# Side-chain swaps in a minibinder against a phage tail assembly chaperone

A tyrosine sits near the end of the target's last helix, on a surface that mixes aromatic, aliphatic and charged side chains. The target was the phage tail assembly chaperone protein E (also called 41 or 14), or possibly one domain of it.

Target sequence: MAFRLSKTRTFTATVHVGEESFVATFRALPDAQLSEFDAPGAETQKSFLRRVIAGLDGLLDDQDLPLGFSRELLEDLLDYSDLRVAMLGAYHTGFYRAKAGN

Starting binder, 73 residues: MEEERRELEEAFEEMRRAAERPPSDSNRPFRQFYRQFESFFEEGDETTREVLRQARESFREVLRAFEEALERA

Predicted starting complex, target first:
């Protein structure tokens, strides 16, 4: 049995956290799905990011070794409100820039 | 801390004005971002200085990208 990840549209964006950064690959959600995430609060932020993040690159551990993308890694990042804010910002910035670049 | 909060409030006010535009496909993701952040900001007494700085930077970047998209529309 295999799970097929349907990727209609994706884009990449740099997530800036202070003086550091990493790159996220996001799925651009169709407008019909955005209403699922209208409620305020951290759980909605996490649910949105779980839905749209398809990849993370450029992350390092405490010993400067690369961390590969996994859902476990994503869950670890989602526990930090500054990282959630940064990833939300990167999604919306990249969405509009992809649209503007067309 | 007071300067950082004031700058965040200015950026937030700019985003509020943009979000008050009539709903459209071009501003729906921006309005979602604003709404989610409005609640987070209102709980901001427990928000660390680092989170406030990150929020201000993210707000300004999103607003700039949104304005660029409007210019191309």
């Amino acid at each position: 049995m295999a799970f097929r990840l349907s990727k209609t549209r994706t884009f990449t964006a740099t997530v800036h956290v202070g003086e550091e950064s990493f790159v996220a690959t996001f799925r651009a959600l169709p407008d019909a799905q955005l209403s699922e995430f209208d409620a305020p609060g951290a759980e909605t932020q996490k649910s949105f990011l779980r839905r749209v993040i398809a990849g993370l690159d450029g992350l390092l551990d405490d010993q400067d070794l690369p961390l590969g993308f996994s859902r476990e890694l994503l869950e670890d990042l989602l526990d930090y409100s500054d990282l959630r804010v940064a990833m939300l910002g990167a999604y919306h910035t990249g969405f509009y820039r992809a649209k503007a670049g067309n | 801390m007071e300067e950082e909060r004031r700058e965040l409030e200015e950026a937030f006010e700019e985003m509020r004005r943009a979000a008050e535009r009539p709903p459209s496909d071009s501003n729906r993701p921006f309005r979602q971002f604003y709404r989610q952040f409005e609640s987070f900001f209102e709980e901001g007494d427990e928000t660390t200085r680092e989170v406030l700085r990150q929020a201000r930077e993210s707000f300004r970047e999103v607003l700039r990208a949104f304005e660029e998209a409007l210019e191309r529309a």

All structures and binding effects here were model predictions, and experiments might show something different. Each variant was built on the running best and compared with it. Swaps always refer to binder residues.

## Alanine 69 to phenylalanine

Swapping alanine 69 to phenylalanine, in the binder's third helix, gave a variant expected to be a much stronger binder. The starting design had no reliably modelled position on the target, whereas Phe69 settled against the target's Tyr96, Lys99 and Ala100. A ring can cover a neighbouring aromatic and a lysine's hydrocarbon stem, which probably supplied an anchor beyond alanine's reach. This variant became the running best.

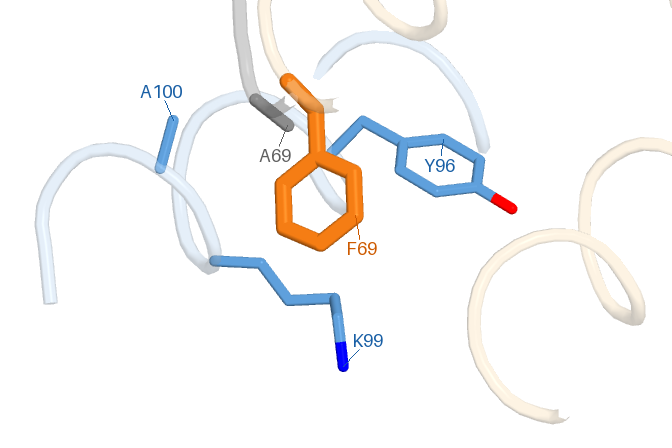
Alanine 69 to phenylalanine near Tyr96, Lys99 and Ala100, with the old side chain gray, the new one orange and target residues blue. Each close-up shows one of several predicted models, with close polar atoms joined by dashes; the discussion ignores those that don't recur across predictions.

## Serine 39 to threonine

With serine 39 swapped to threonine in the second helix, predicted binding was essentially unchanged. Serine had grazed the target's Pro40 and Gly41, while threonine, a methyl group larger, rested on Pro40. The swap was not kept.

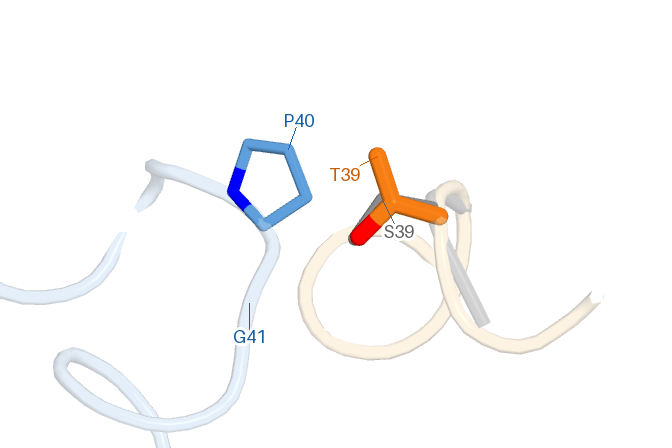
Serine 39 to threonine beside the target's Pro40 and Gly41.

## Proline 29 to aspartate, arginine 72 to glutamate

Combining proline 29 to aspartate with arginine 72 to glutamate produced a variant predicted to bind far worse, with no dependable placement. Pro29, in the second helix, had lain against the target's Leu34, Phe95 and Tyr96, its backbone hydrogen-bonded to His92. Arg72, in the third, had bonded to the backbone of the target's Ala100. Burying a charge or losing that bond could each have been responsible.

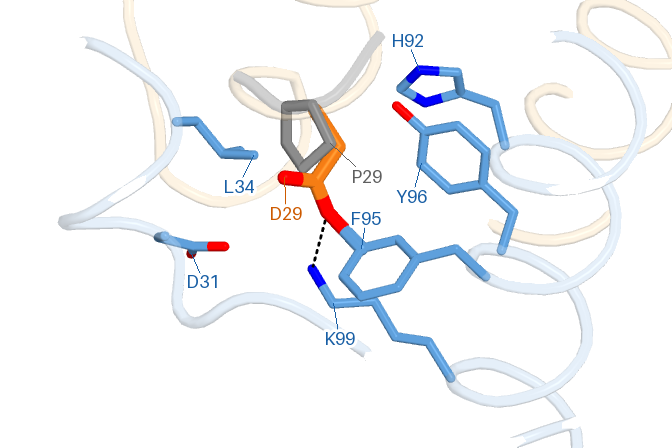
Proline 29 to aspartate among the target's Asp31, Leu34, His92, Phe95 and Tyr96.

## Proline 29 to isoleucine, glutamine 54 to arginine

A much weaker binder was expected from proline 29 to isoleucine together with glutamine 54 to arginine. The model could no longer place the binder reliably. Gln54, in the third helix, had hydrogen-bonded to the backbone of the target's His16 and Gly18 while lying against Asp82 and Ala86. Arginine may have been too long there, or branched isoleucine may have fitted poorly.

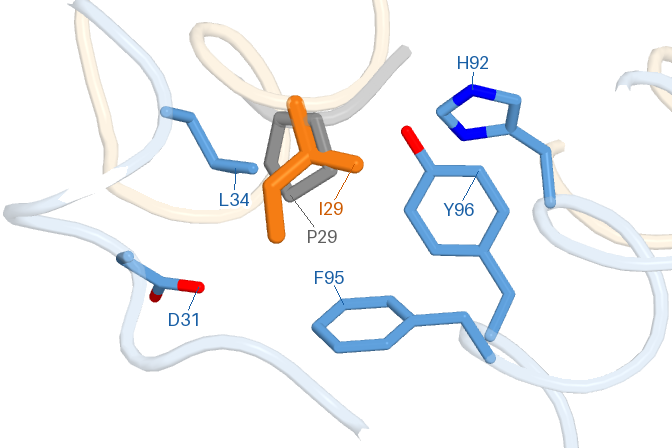
Proline 29 to isoleucine near the target's Leu34, His92, Phe95 and Tyr96.

## Aspartate 25 to tyrosine

Aspartate 25 to tyrosine, in the loop before the second helix, was predicted to bind much worse. The aspartate had sat near the target's Asp31, so the swap removed an apparent repulsion. Yet tyrosine only brushed Asp31, and the binder's Ser58 lost touch with the target's Val85. These contacts did not explain so large a drop.

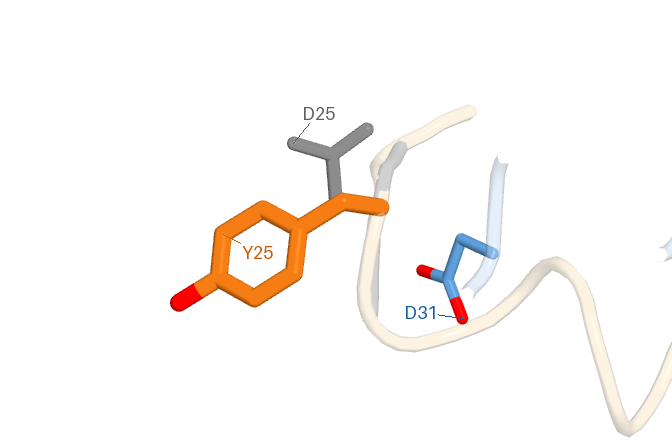
Aspartate 25 to tyrosine beside the target's Asp31.

## Serine 58 to valine

Changing serine 58 to valine in the third helix gave what was expected to be a weaker binder. Both residues touched the target's Val85, but the binder's Gln54 now lost its packing on Asp82 and Ala86. The branched side chain may have nudged the helix away.

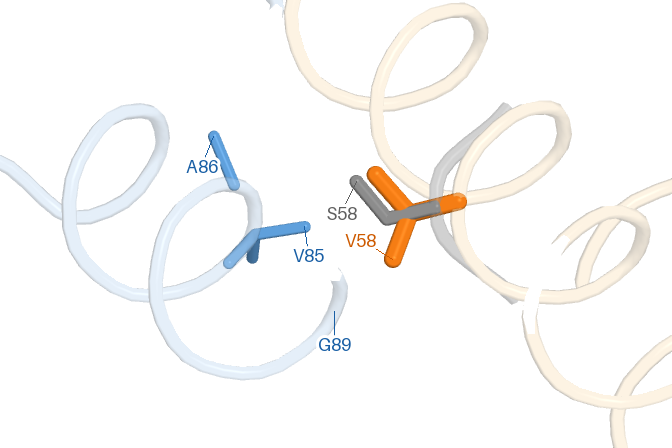
Serine 58 to valine facing the target's Val85, Ala86 and Gly89.

## Proline 29 to lysine

On its own, proline 29 to lysine was predicted to bind far worse and left the binder's position uncertain. A flexible, charged chain was probably a poor substitute for a compact ring against the target's Leu34, Phe95 and Tyr96.

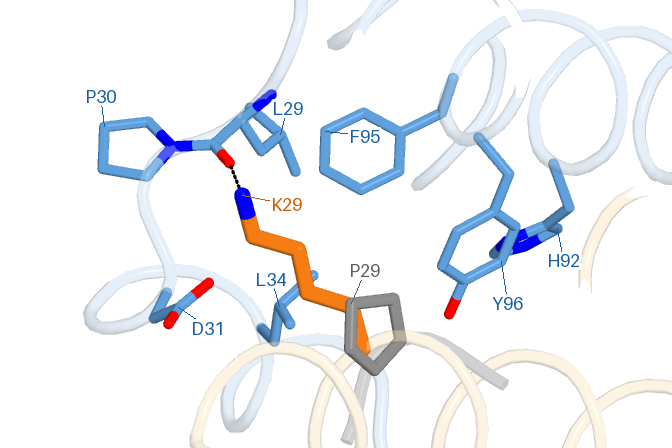
Proline 29 to lysine among the target's Asp31, Leu34, His92, Phe95 and Tyr96.

## Arginine 28 to alanine

Trimming arginine 28 to alanine in the second helix yielded a much weaker expected binder. Arginine had lain on the target's Leu34, whereas alanine touched Asp31. The binder's Val62 gained a backbone bond to the target's Thr93, but binder residues Gln36 and Phe37 lost contacts with the target's Gly41, Thr44 and Gln45. Arginine's long stem may have helped seat the whole helix.

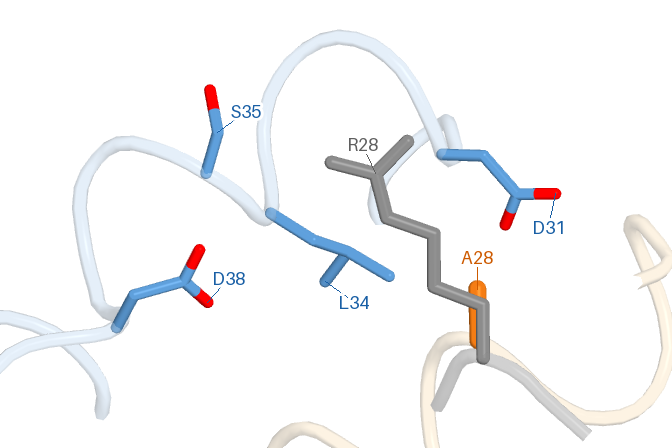
Arginine 28 to alanine near the target's Asp31, Leu34 and Asp38.

## Glutamine 54 to histidine

The variant carrying glutamine 54 to histidine was predicted to bind much worse. Histidine kept the bond to the target's Gly18 and touched Val17, but gave up His16, Asp82 and Ala86. Several second-helix contacts also vanished. A rigid ring apparently could not mimic glutamine's flexible amide, which can both donate and accept hydrogen bonds.

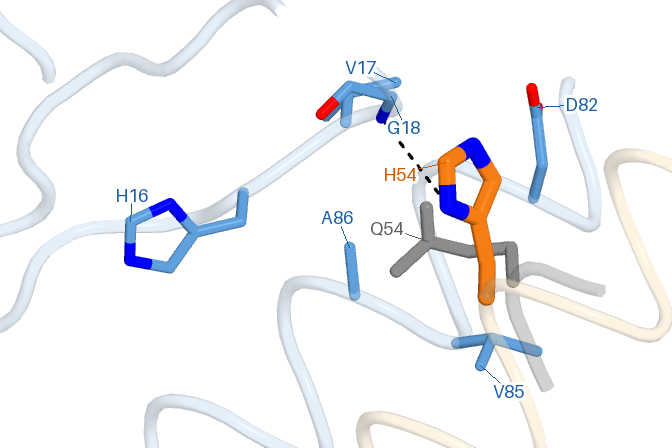
Glutamine 54 to histidine near the target's His16, Val17, Gly18, Asp82 and Ala86.

## Alanine 65 to serine

Although it added only a hydroxyl, alanine 65 to serine was expected to give a far weaker binder. This third-helix alanine had nestled against the target's Thr93 and Arg97, and serine retained only Thr93. The hydroxyl may have been shielded from water without finding a partner, and serine also favors helices less.

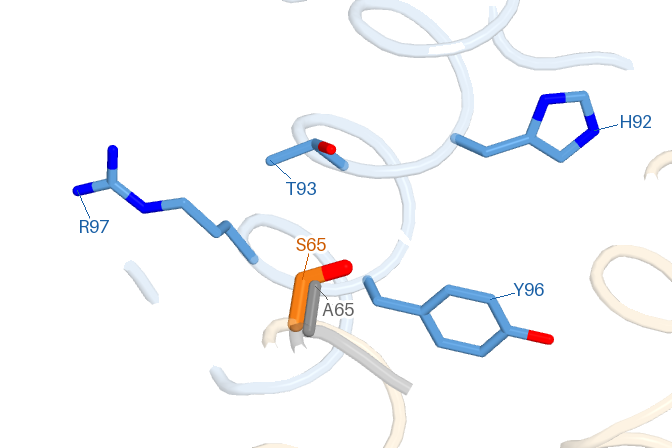
Alanine 65 to serine facing the target's Thr93 and Arg97.

## Aspartate 25 to lysine, valine 62 to asparagine

Aspartate 25 to lysine, paired with valine 62 to asparagine, was predicted to bind far worse, and no trustworthy complex emerged. Lysine might have complemented the target's Asp31, but asparagine put a polar amide where the third helix had pressed on the target's Gly89 and His92. The two effects could not be separated.

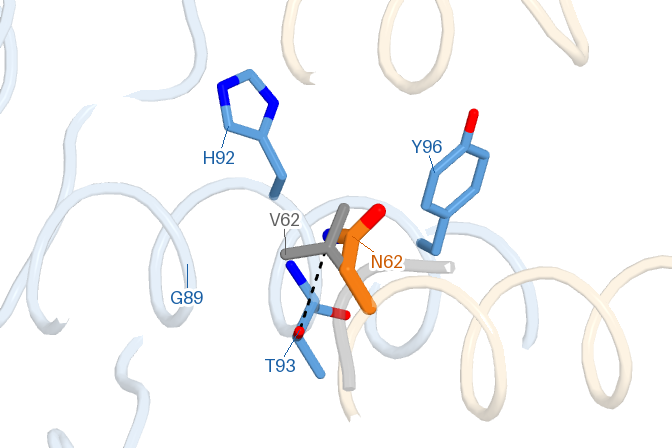
Valine 62 to asparagine facing the target's Gly89, His92, Thr93 and Tyr96.

## Phenylalanine 37 to tyrosine

A much weaker binder was expected when phenylalanine 37 became tyrosine. This second-helix ring had rested on the target's Gln45, Val85 and Leu88. Tyrosine kept the latter two and hydrogen-bonded to Val85's backbone, but lost Gln45, while the binder's Gln36 and Ser58 lost their links to the target's Gly41 and Val85, respectively. Making room for the hydroxyl probably cost more than its bond returned.

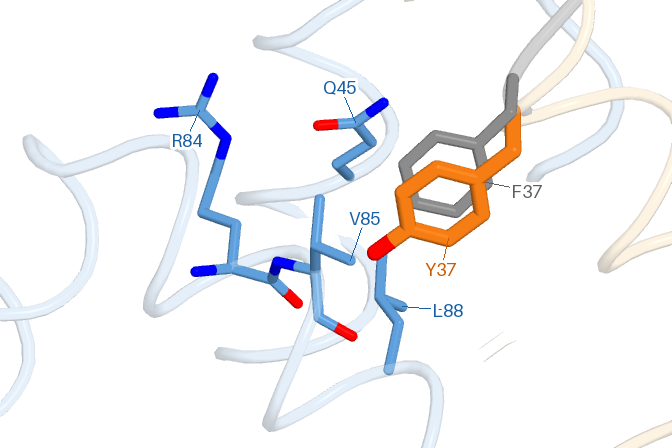
Phenylalanine 37 to tyrosine near the target's Gln45, Val85 and Leu88.

## Glutamine 36 to leucine, glutamate 38 to lysine

Together, glutamine 36 to leucine and glutamate 38 to lysine were predicted to bind worse. Leucine packed on the target's Thr44 and Phe48 and kept a backbone bond to Gln45, but glutamine's bonds to the target's Phe37 and Gly41 disappeared. Glu38 had skimmed the target's Pro40, whereas lysine made no lasting contact. Nearby second-helix packing loosened too, and neither swap could be singled out.

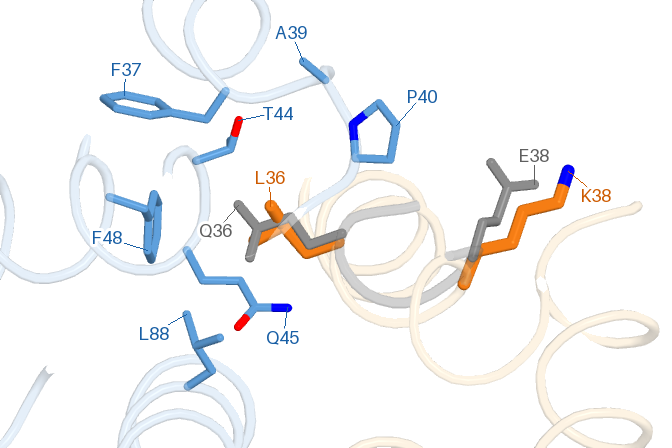
Glutamine 36 to leucine and glutamate 38 to lysine near the target's Phe37, Pro40, Thr44, Gln45 and Phe48.

## Alanine 65 to leucine

Enlarging alanine 65 to leucine gave a far weaker expected binder that could not be placed with confidence. Leucine probably overfilled the space against the target's Thr93 and Arg97. Taken with the serine variant, this suggested a need for something both small and nonpolar.

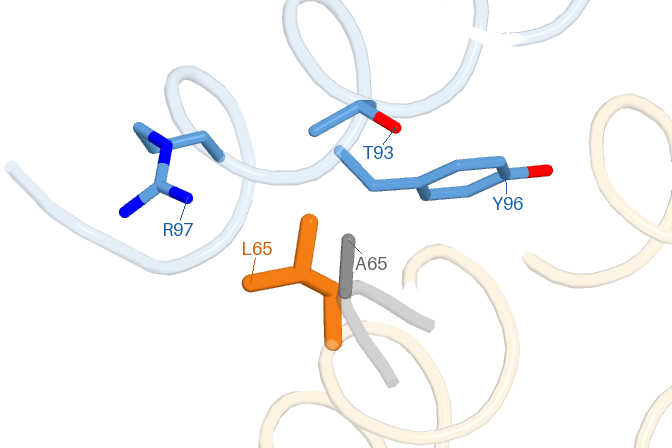
Alanine 65 to leucine facing the target's Thr93, Tyr96 and Arg97.

## Phenylalanine 37 to tryptophan

Phenylalanine 37 to tryptophan was predicted to bind much worse. The larger ring still met the target's Gln45, Val85 and Leu88, and the binder's Ser39 gained packing on the target's Pro40. However, the binder's Gln32 and Gln36 came away from the target's Phe37, and Gln36 also from Gly41. As with tyrosine, extra bulk seemed to displace the neighbours.

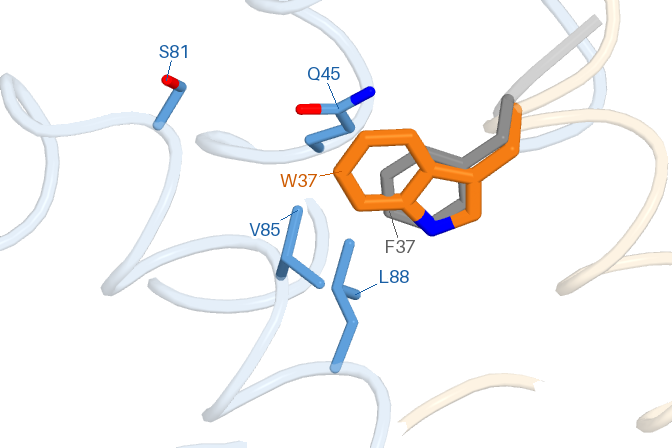
Phenylalanine 37 to tryptophan near the target's Gln45, Val85 and Leu88.

## Glutamate 61 to leucine

Swapping glutamate 61 to leucine in the third helix was expected to make a much weaker binder. Glutamate had lain on the target's Thr93 and formed a salt bridge with Arg97, while leucine merely grazed His16 and Thr93. Losing the charge pair without gaining real packing was the likely cause.

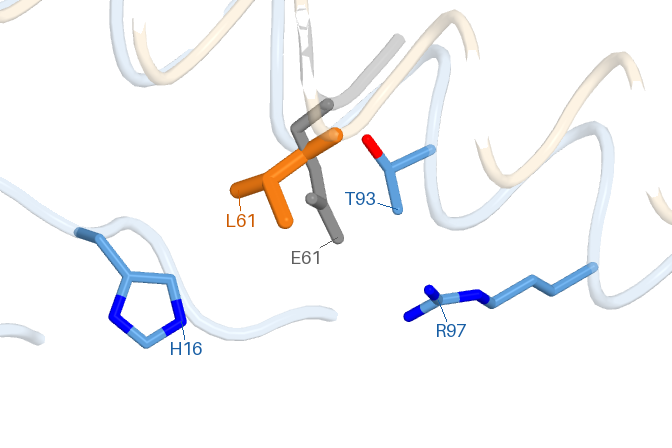
Glutamate 61 to leucine near the target's His16, Thr93 and Arg97.

## Proline 29 to tyrosine, phenylalanine 69 to isoleucine

With proline 29 to tyrosine and phenylalanine 69 to isoleucine, the design was predicted to bind far worse and had no reliable placement. Both original residues had touched the target's Tyr96. Removing the Phe69 ring could have sufficed, so the variant said little about tyrosine at 29.

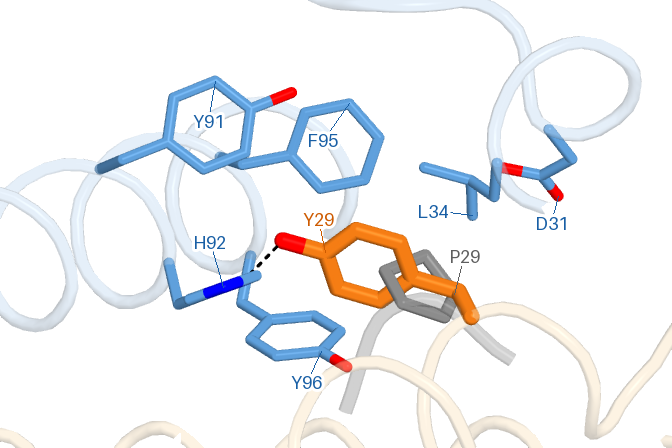
Proline 29 to tyrosine among the target's Leu34, Tyr91, His92, Phe95 and Tyr96.

## Proline 29 to histidine

Proline 29 to histidine gave a variant expected to be a stronger binder. Histidine preserved proline's contacts with the target's Leu34, His92, Phe95 and Tyr96. It added packing on the target's Tyr91 and hydrogen bonds to Tyr91, Asp31 and the Leu29 backbone. Unlike lysine, it offered a flat ring with polar nitrogens, which apparently suited a hydrophobic pocket with a polar rim. This became the running best.

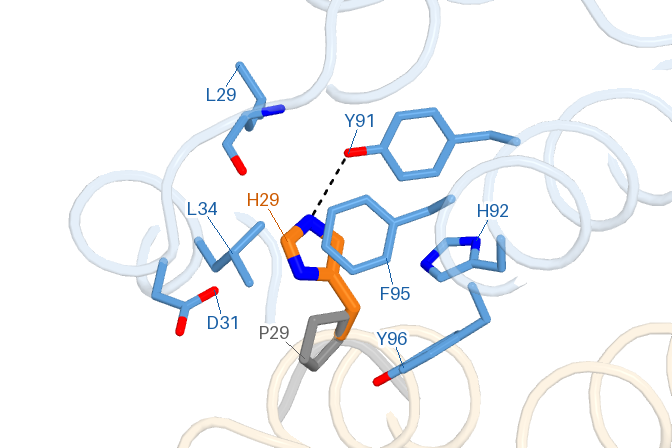
Proline 29 to histidine among the target's Leu29, Asp31, Leu34, Tyr91, Phe95 and Tyr96.

## Glutamine 36 to leucine, alanine 55 to methionine

Glutamine 36 to leucine, combined with alanine 55 to methionine, was predicted to bind better. Leucine kept the backbone bonds to the target's Gly41 and Gln45 and packed on Thr44, Gln45 and Leu88. The binder's Gln32 took over the bond to the backbone of the target's Phe37. In the third helix, Met55 touched the target's Val85, as alanine had.

Broader nonpolar packing may have helped, but neither swap was tested alone, and Leu36 had fared worse with a different partner swap before His29 was present. Both swaps were kept.

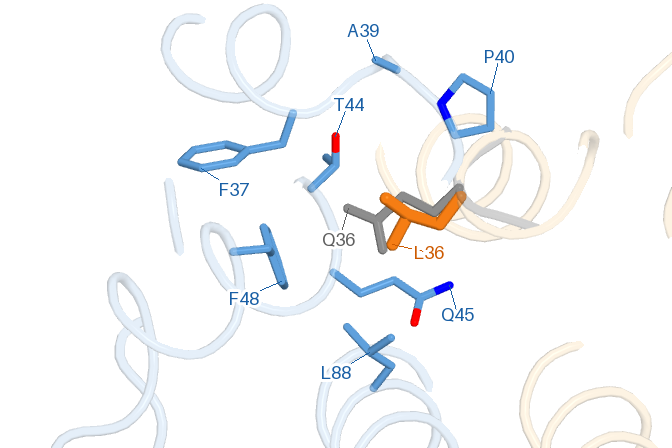
Glutamine 36 to leucine near the target's Phe37, Thr44, Gln45, Phe48 and Leu88.

## The resulting design

The overall best carried His29, Leu36, Met55 and Phe69. It had a confidently modelled interface and was predicted to bind far better than the start.

Final sequence: MEEERRELEEAFEEMRRAAERPPSDSNRHFRQFYRLFESFFEEGDETTREVLRQMRESFREVLRAFEEFLERA

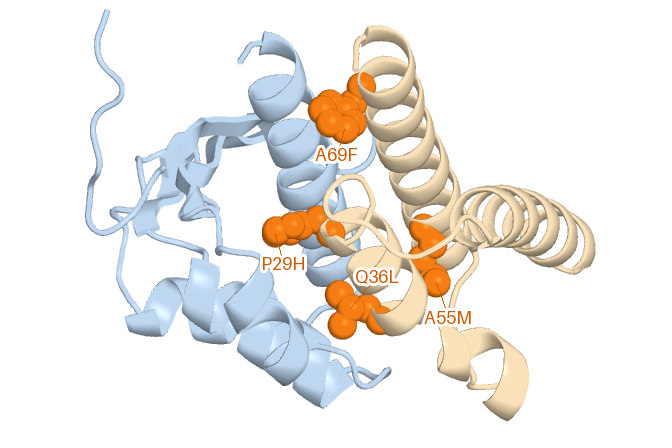
The final complex, with the target pale blue, the binder pale orange and side chains that differ from the start as orange spheres.

## What this target wants from a binder

The predictions favored surrounding the target's Tyr96 with rings: phenylalanine at binder position 69 and histidine at 29, alongside the untested Phe30 and Phe66. His29 also supplied hydrogen bonds to the target's Tyr91 and Leu29 backbone. Around the target's Val85 and Leu88, they favored phenylalanine at 37, with leucine at 36 and methionine at 55 supported only as a pair.

Along the third helix, the preferred residues were glutamine at 54 for backbone hydrogen bonds, serine at 58, glutamate at 61 opposite the target's Arg97, and alanine at 65. Arg28 and Asp25 were also worth keeping, the latter for unclear reasons, while position 39 accepted serine or threonine.

The predictions argued against lysine at 29, larger rings at 37, a bulky or polar side chain at 65, and trading the salt bridge at 61 for a hydrophobic residue. New contacts tended to accompany better predicted binding when the surrounding ones stayed largely in place.